# Tuning an antibody Fv against an Acidimicrobiales thioesterase

Target thioesterase: MVCFDDAIESWMDFIGLGRPHREVHAVTTFSAQNHVTYVREVQEGANLKVTTQLLGFDWKRVHAIQVMWNVDENFIAATCEVMSLHVSEETRRVSEMDESAYSRLTEIWASHKELEVPDQVGQTMSVPGWPPSSP

Starting Fv: VH: QVQLVQSGSELKKPGASVKVSCKASEYDITDKDINWVKQAPGQGFEWMGWIETFLGEPTYAQGFTGRFVFSLDTSVSTAYLQISSLKAEDTATYYCANEDNETIQYWGQGTTVTVSS VL: DVVMTQTPPSLPVNPGEPASISCRSSQSRLSKYSSKLLHWYLQKPGQSPQLLIYKVSNRFSGVPDRFSGSGSGTDFTLKISWVEAEDVGVYFCSQIVGTPTTFGGGTKLEIK

Predicted structure:
């Protein structure tokens, strides 16, 4: 999770919602939902890279999937699907991002919409057949 | 423009419960959060709290953290206020109001709950 | 809690005359963003509240341009450049910066 925490902050910087912006405008981006899938174990000290793919957005929300790669052995180690909410620190309420951030997301979507969506997106957790049938 | 329609007014006895509905129309209920506001007879408005409609996460004002429950059913585009163990002091008109970008915009028509023995 | 104090509590006016309603917050200092989160509403007789002015000075959709809002810090004003019979009702401000959200006590505008 620590690598994903660093990657989400880099992602926020990239879209114009990083710490400098948040401190000036008294806003935060709250990770409202996270779904982590561990695909393959990595060794301590492995060289890891996290990529971020935009899945969707509106004025209040950013949906993305982060993919952790083992660079040394070239495999996917884990994924983290994130729904982020734009929140005012002063009111603790959901608020709209500014036009600069929205325009940046629009630009990113133009290229990211062409990417294949990873299989881990939209996964739900269940026990097959649960709950048991009532007699 | 009518965006929120509330259930009808109710007469209740002390100790009963009431569930006020607030149906969103002409927009997706998850796009705007729902605030609940109390107006007792002859009094001003008292904010009871809100429910964040994307996650269904309620926040209650102090004084409304016990007997009051906000809930959401997105399948029927409806938010609910439930008041249990009704007291005479609960006699009021209750409003739902939607909120977009830190602005309470449209109010429902209000639901008057009267609690009397 | 942030107390919103409105003046006057009652405002009789003749049709065609201007009207001015004041709203003062109990907080002596607000951030530059919190001063922008003051809204004005009108509750006409027998109706639910309707939004007039949001974020200090922005007219909501369908609100006539004879309504204007201004202010900063702790002092805010709603102005009606000329009053019409349809303007009768209770006007109130709200702030959403502090928790809880609070409302002014209201100003009843009446035609003389």
């Amino acid at each position: 999770m620590v690598c994903f925490d660093d990657a989400i902050e880099s992602w926020m910087d990239f879209i114009g919602l990083g710490r400098p912006h948040r401190e000036v405008h008294a806003v935060t981006t709250f990770s409202a939902q996270n779904h982590v899938t561990y695909v393959r174990e990595v060794q301590e000290g492995a060289n890891l890279k996290v990529t971020t793919q935009l899945l969707g957005f509106d004025w209040k929300r950013v949906h993305a999937i982060q993919v952790m790669w083992n660079v040394d052995e070239n495999f996917i180690a884990a994924t983290c699907e994130v729904m982020s909410l734009h929140v005012s620190e002063e009111t603790r309420r959901v608020s709209e991002m500014d036009e600069s951030a929205y325009s940046r997301l629009t630009e990113i979507w133009a290229s990211h919409k062409e990417l294949e969506v990873p299989d881990q997106v939209g996964q739900t957790m269940s026990v097959p057949g649960w709950p048991p049938s009532s007699p | 423009q009518v965006q929120l329609v509330q259930s009808g007014s109710e007469l209740k006895k002390p100790g009963a419960s009431v569930k006020v509905s607030c149906k969103a129309s002409e927009y997706d209920i998850t796009d705007k959060d729902i605030n609940w506001v109390k107006q007792a007879p002859g009094q001003g408005f008292e904010w009871m709290g809100w429910i964040e409609t994307f996650l269904g996460e309620p926040t209650y004002a102090q004084g409304f953290t016990g007997r009051f429950v906000f809930s959401l059913d997105t399948s029927v585009s409806t938010a609910y206020l439930q008041i249990s163990s009704l007291k005479a002091e609960d006699t009021a008109t209750y409003y739902c109001a939607n909120e977009d970008n830190e602005t309470i915009q449209y109010w429902g028509q209000g639901t008057t709950v009267t609690v009397s023995s | 809690d942030v107390v919103m104090t409105q003046t006057p509590p009652s405002l009789p006016v003749n049709p065609g005359e201007p009207a001015s309603i004041s709203c003062r917050s109990s907080q002596s200092r607000l951030s530059k963003y919190s001063s922008k989160l003051l809204h004005w509403y009108l509750q006409k007789p027998g109706q639910s509240p309707q939004l007039l002015i949001y974020k200090v000075s922005n007219r909501f959709s369908g609100v006539p341009d004879r309504f204007s809002g201004s202010g900063s810090g702790t002092d805010f004003t709603l102005k009606i450049s000329w009053v019409e019979a349809e303007d009768v009702g209770v006007y109130f401000c709200s702030q959403i910066v502090g928790t809880p959200t609070t409302f002014g006590g209201g100003t009843k505008l009446e035609i003389k």

The site centred on the target's E90–E96 loop, flanked by H25, K60, R61 and strand residues including A32, Q33 and M83. All structures and binding outcomes here were computed, and none was checked experimentally. Numbering is sequential along each chain, and antibody residues are marked heavy or light.

## Round 1

In heavy D33->F + light S34->K, the aspartate had grazed target V94 and the serine's backbone had hydrogen-bonded to target E90. Predicted affinity fell sharply. No reliable pose emerged, perhaps because the larger side chains crowded the site.

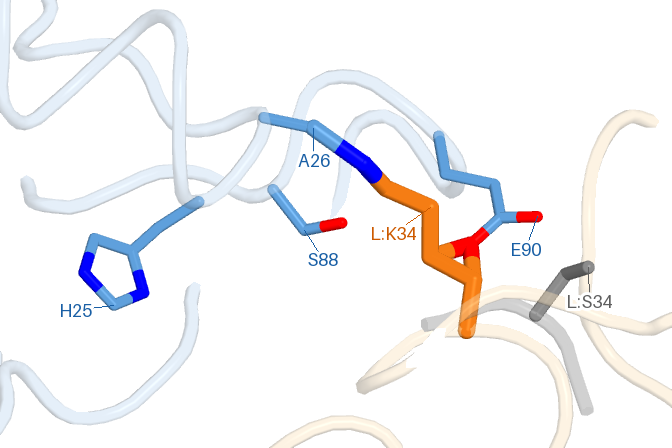
Light S34->K near target H25, S88 and E90, with the old side chain gray, the new one orange and target residues blue. In every panel, a dashed line is a polar contact in that particular model; some don't hold up in repeat predictions, and the text doesn't count them.

## Round 2

Next came heavy D33->S + heavy E102->Y + light Y33->Q. Heavy D33 had brushed target V94, heavy E102 had hydrogen-bonded to target S88 and T91, and light Y33 had contacted target V24–A26 and E90. The modelled interface deteriorated badly, leaving no trustworthy pose. Losing the glutamate's hydrogen bonds may have contributed.

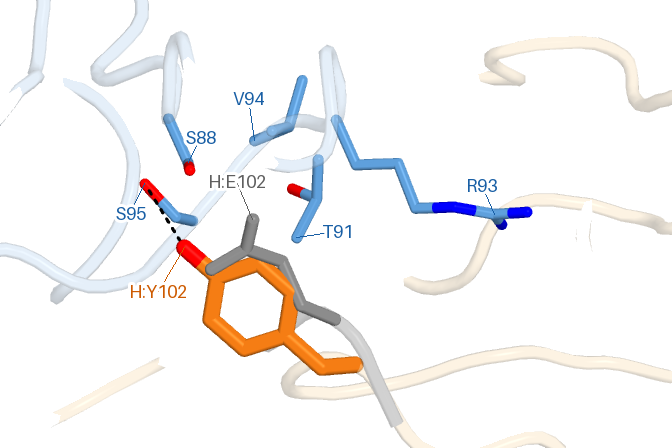
Heavy E102->Y beside target S88, T91 and S95.

## Round 3

Heavy N35->S + heavy L55->I + light I96->K replaced, respectively, a hydrogen bond to target R93, packing against target A32 and Q33, and packing against R93. The set was predicted to be very harmful. Docking was uncertain, but lysine beside arginine suggests charge repulsion.

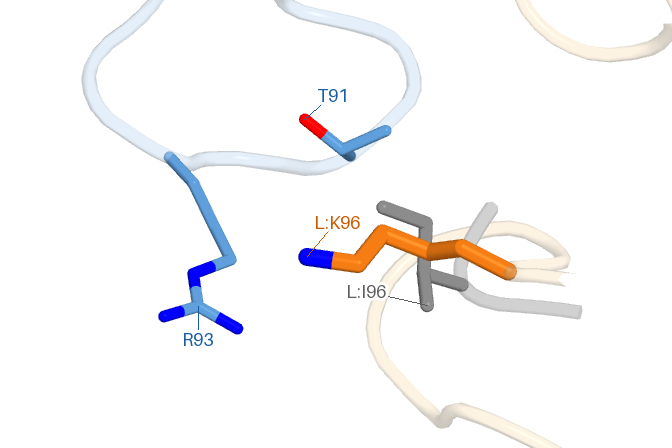
Light I96->K near target T91 and R93.

## Round 4

Heavy D31->E + heavy E102->G altered the salt-bridge partner of target R61 and the hydrogen-bond partner of target S88 and T91. Predicted affinity decreased steeply, with no dependable pose. The first swap kept its charge, so stripping heavy E102's side chain seems the likelier cause.

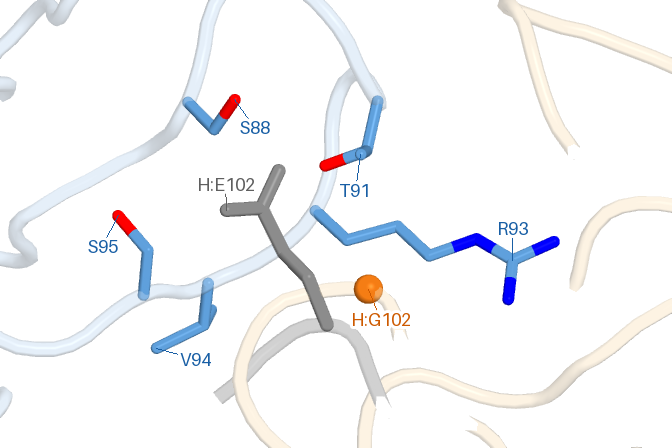
Heavy E102->G beside target S88, T91 and S95.

## Round 5

Before heavy D31->P + light L37->I + light T101->I, the aspartate had engaged target K60 and R61, the leucine had skimmed target T91, and the threonine had hydrogen-bonded to target R93. Predicted affinity plunged. The model found no convincing placement, possibly because two polar anchors disappeared together.

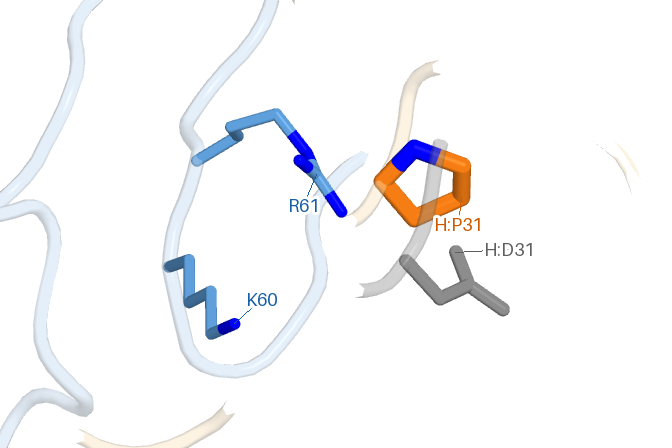
Heavy D31->P near target K60 and R61.

## Round 6

Heavy E99->V + light Y33->F changed a glutamate salt-bridged to target R93 and a tyrosine hydrogen-bonded to target V24 and H25. The modelled interface deteriorated severely and had no settled pose. Leaving R93 without its counter-charge is a plausible explanation.

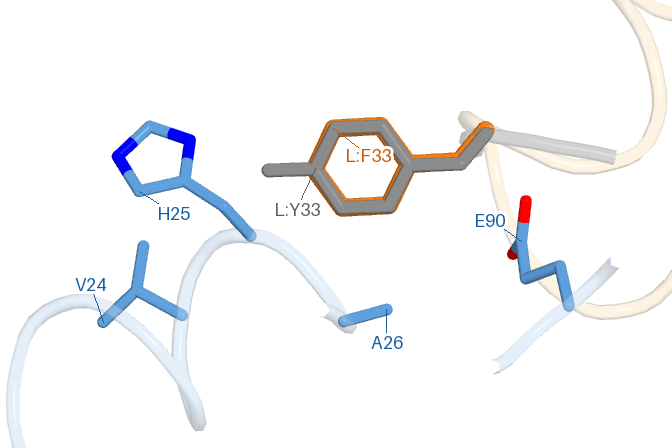
Light Y33->F among target V24, H25, A26 and E90.

## Round 7

In heavy N101->D + light Y33->K, the asparagine had hydrogen-bonded to target E96's backbone, while the tyrosine had lain against target V24–A26 and E90. Predicted affinity increased, and this became the current lead.

Heavy D101 kept the backbone bond despite E96's like charge, and light K33 only grazed target H25 and V27. Some hydrogen bonds vanished, but new packing appeared: heavy W50 against target R92, heavy E102 against R93, and light I96 against T91. A snugger fit around the loop may explain the gain, though neither swap can be credited alone.

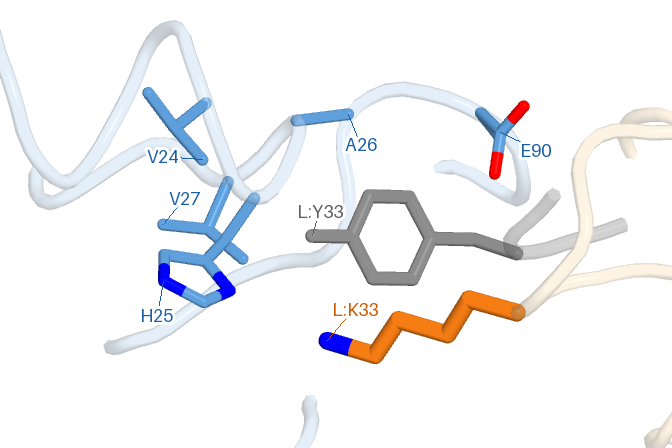
Light Y33->K near target V24, H25, V27 and E90.

## Round 8

Heavy D101->P + light T99->Q replaced residues that had hydrogen-bonded to the target backbone at E96 and T91, respectively. The pair was predicted to be harmful. Proline packed against target K60, S95 and E96, and glutamine against R92, but both bonds were lost. The added packing apparently did not compensate.

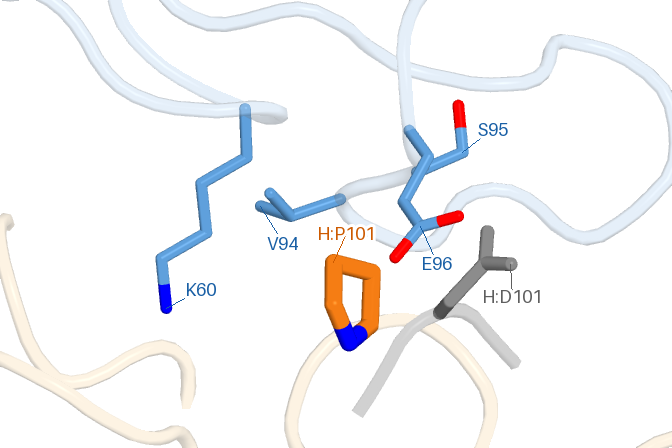
Heavy D101->P beside target K60, S95 and E96.

## Round 9

For heavy T30->P + heavy N35->R, the threonine's backbone had hydrogen-bonded to target R61, and the asparagine by now only brushed target R93. Predicted affinity fell a long way, without a credible pose. Proline may have distorted CDR-H1, or the new arginine may have repelled R93.

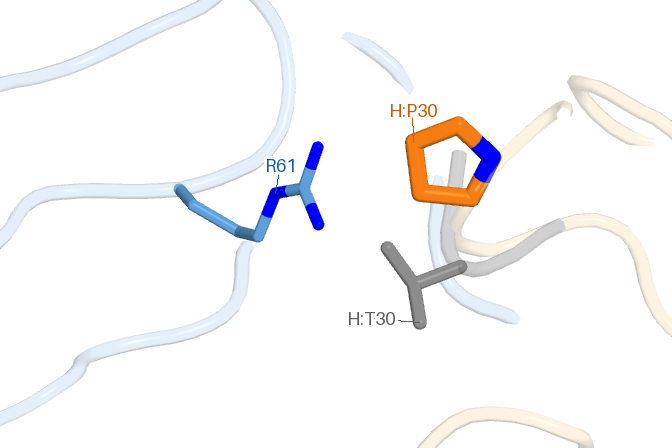
Heavy T30->P near target R61.

## Round 10

Heavy D31->N + heavy E99->K + light T99->K changed the salt-bridge partners of target R61 and R93, plus a threonine bonded to target T91 and R93. The modelled interface deteriorated drastically. No pose was reliable, probably because every swap made the antibody more positive opposite arginines.

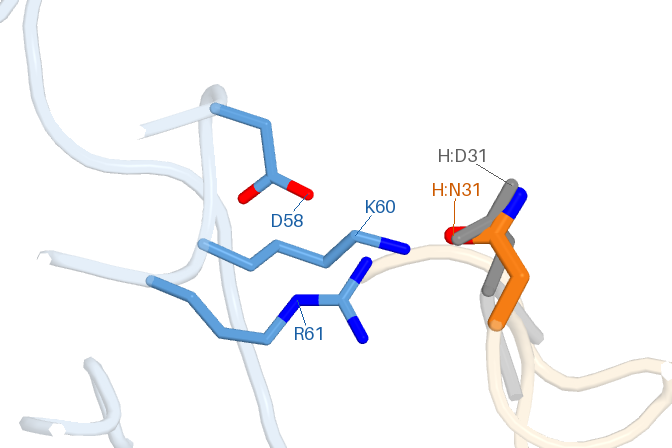
Heavy D31->N, laid onto the earlier design's pose, near target D58, K60 and R61.

## Round 11

With heavy D101->N + light T101->I, the outgoing residues had hydrogen-bonded to target E96's backbone and to target R93. Predicted affinity decreased. The restored asparagine added a bond to E96, but isoleucine merely packed against R93, and light S34 lost its bond to target E90. Those losses may have outweighed the gain.

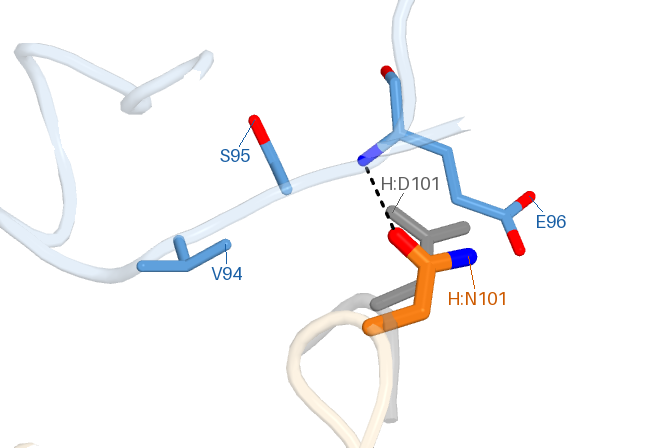
Heavy D101->N beside target V94, S95 and E96.

## Round 12

Light S34->I + light T99->V + light T101->I replaced hydrogen-bond partners of target E90, T91 and R93. This was predicted to be strongly harmful, and the pose was unresolved. Removing three hydroxyls likely left the polar loop poorly satisfied.

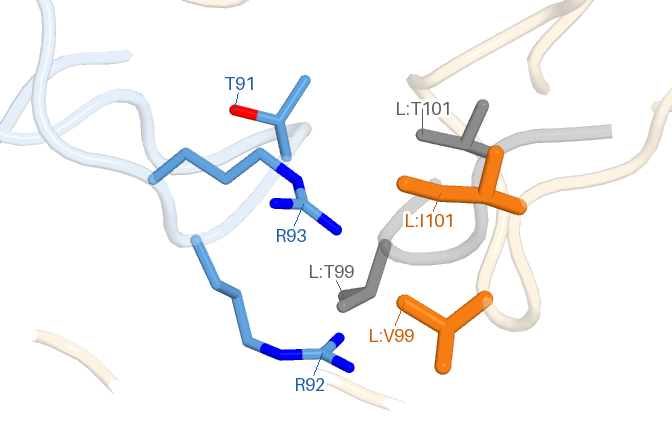
Light T99->V + light T101->I near target T91, R92 and R93.

## Round 13

Then came heavy E52->M + light S31->N + light T99->E. The glutamate had scarcely reached target L85 and V94, the serine had hydrogen-bonded to target E90, and the threonine to target T91 and R93. Predicted affinity rose, making this the current lead.

Heavy M52 packed against L85 and V94, and heavy F54 also reached L85. Light E99 lay against target R92 and kept the backbone bond to R93. Light N31 made no lasting contact, but light K32 now touched E90 and light K33 hydrogen-bonded to target H25. Methionine probably suited the hydrophobic patch, and glutamate the neighbouring arginines, although neither was tested separately.

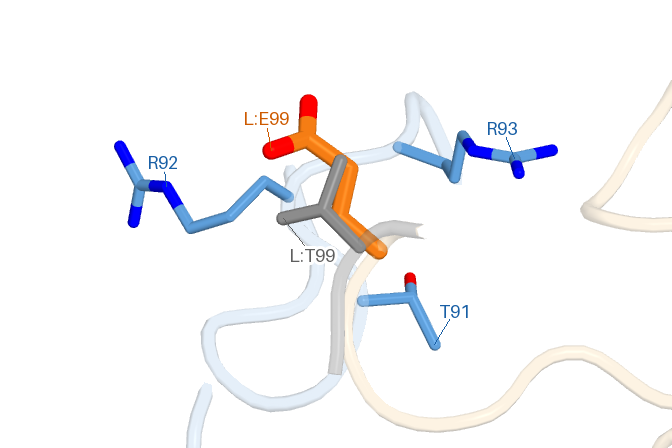
Light T99->E beside target T91, R92 and R93.

## Round 14

In heavy D33->N + heavy E99->D, the aspartate had grazed target V94, while the glutamate had both packed against and salt-bridged target R93. Predicted affinity fell steeply. Heavy D99 kept the bridge but lost the packing, and target K60 switched its salt bridge from heavy D100 to heavy D101. Side-chain length may matter here, although heavy N33, barely reaching R93, could share the blame.

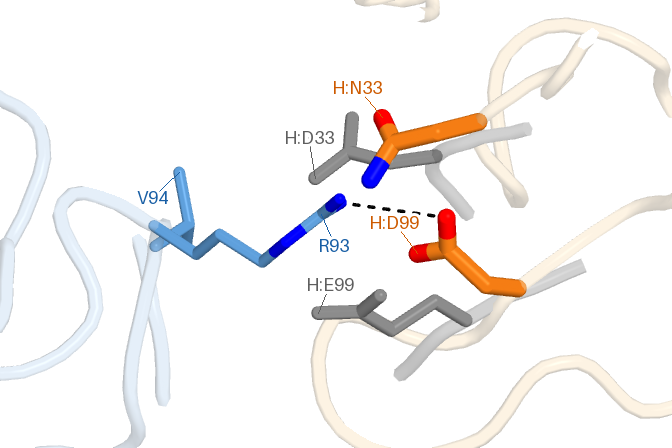
Heavy E99->D + heavy D33->N near target R93 and V94.

## Round 15

Light K32->P + light G98->M replaced a lysine resting against target E90 and a glycine just reaching target E90 and T91. The modelled interface deteriorated. Neither new residue held a contact, and light K33 lost its hold on target H25 and E90, suggesting that proline had reshaped CDR-L1.

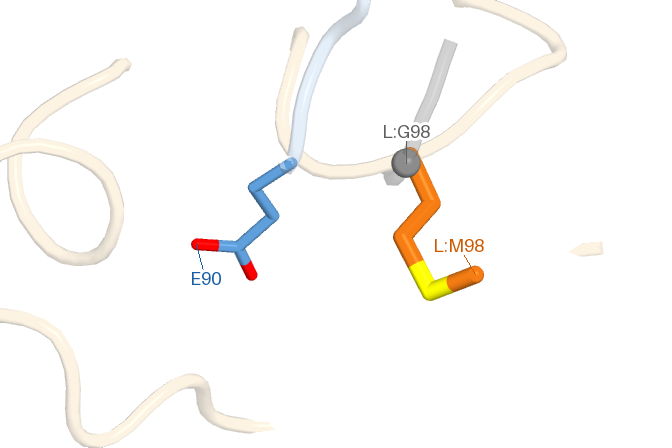
Light G98->M near target E90.

## What this target wants

The best design came from round 13 and carried heavy E52->M + heavy N101->D + light S31->N + light Y33->K + light T99->E. Its predicted interface was far better than the starting one, with moderate confidence in the model.

Final Fv: VH: QVQLVQSGSELKKPGASVKVSCKASEYDITDKDINWVKQAPGQGFEWMGWIMTFLGEPTYAQGFTGRFVFSLDTSVSTAYLQISSLKAEDTATYYCANEDDETIQYWGQGTTVTVSS VL: DVVMTQTPPSLPVNPGEPASISCRSSQSRLNKKSSKLLHWYLQKPGQSPQLLIYKVSNRFSGVPDRFSGSGSGTDFTLKISWVEAEDVGVYFCSQIVGEPTTFGGGTKLEIK

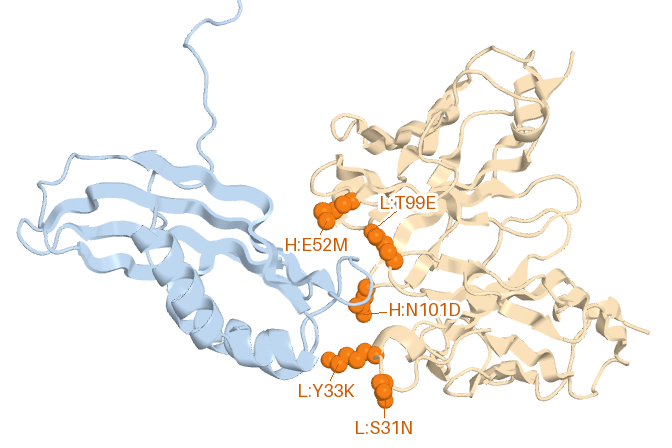
The final complex, with the target pale blue, the antibody pale orange and side chains changed from the start as orange spheres.

Because swaps always came in groups, single-position lessons remain inferences. The predictions favored surrounding target R93 with glutamate at heavy 99, a hydroxyl at light 101, and packing from heavy W50 and light I96. They also favored acids at heavy 31 and 100 facing target R61 and K60, and glutamate at light 99 beside target R92.

Along the loop, the preferred pattern was hydrogen bonding from light S34, heavy E102 and heavy D101 to target E90, T91 and E96, respectively, with light K33 reaching target H25. Hydrophobic side chains fitted at heavy 52, 54 and 55, against target V94, L85, M83 and A32.

The predictions argued against positive charge near target R93, nonpolar replacements for the loop's hydrogen-bond partners, shortening heavy E99, and prolines in the contacting CDRs.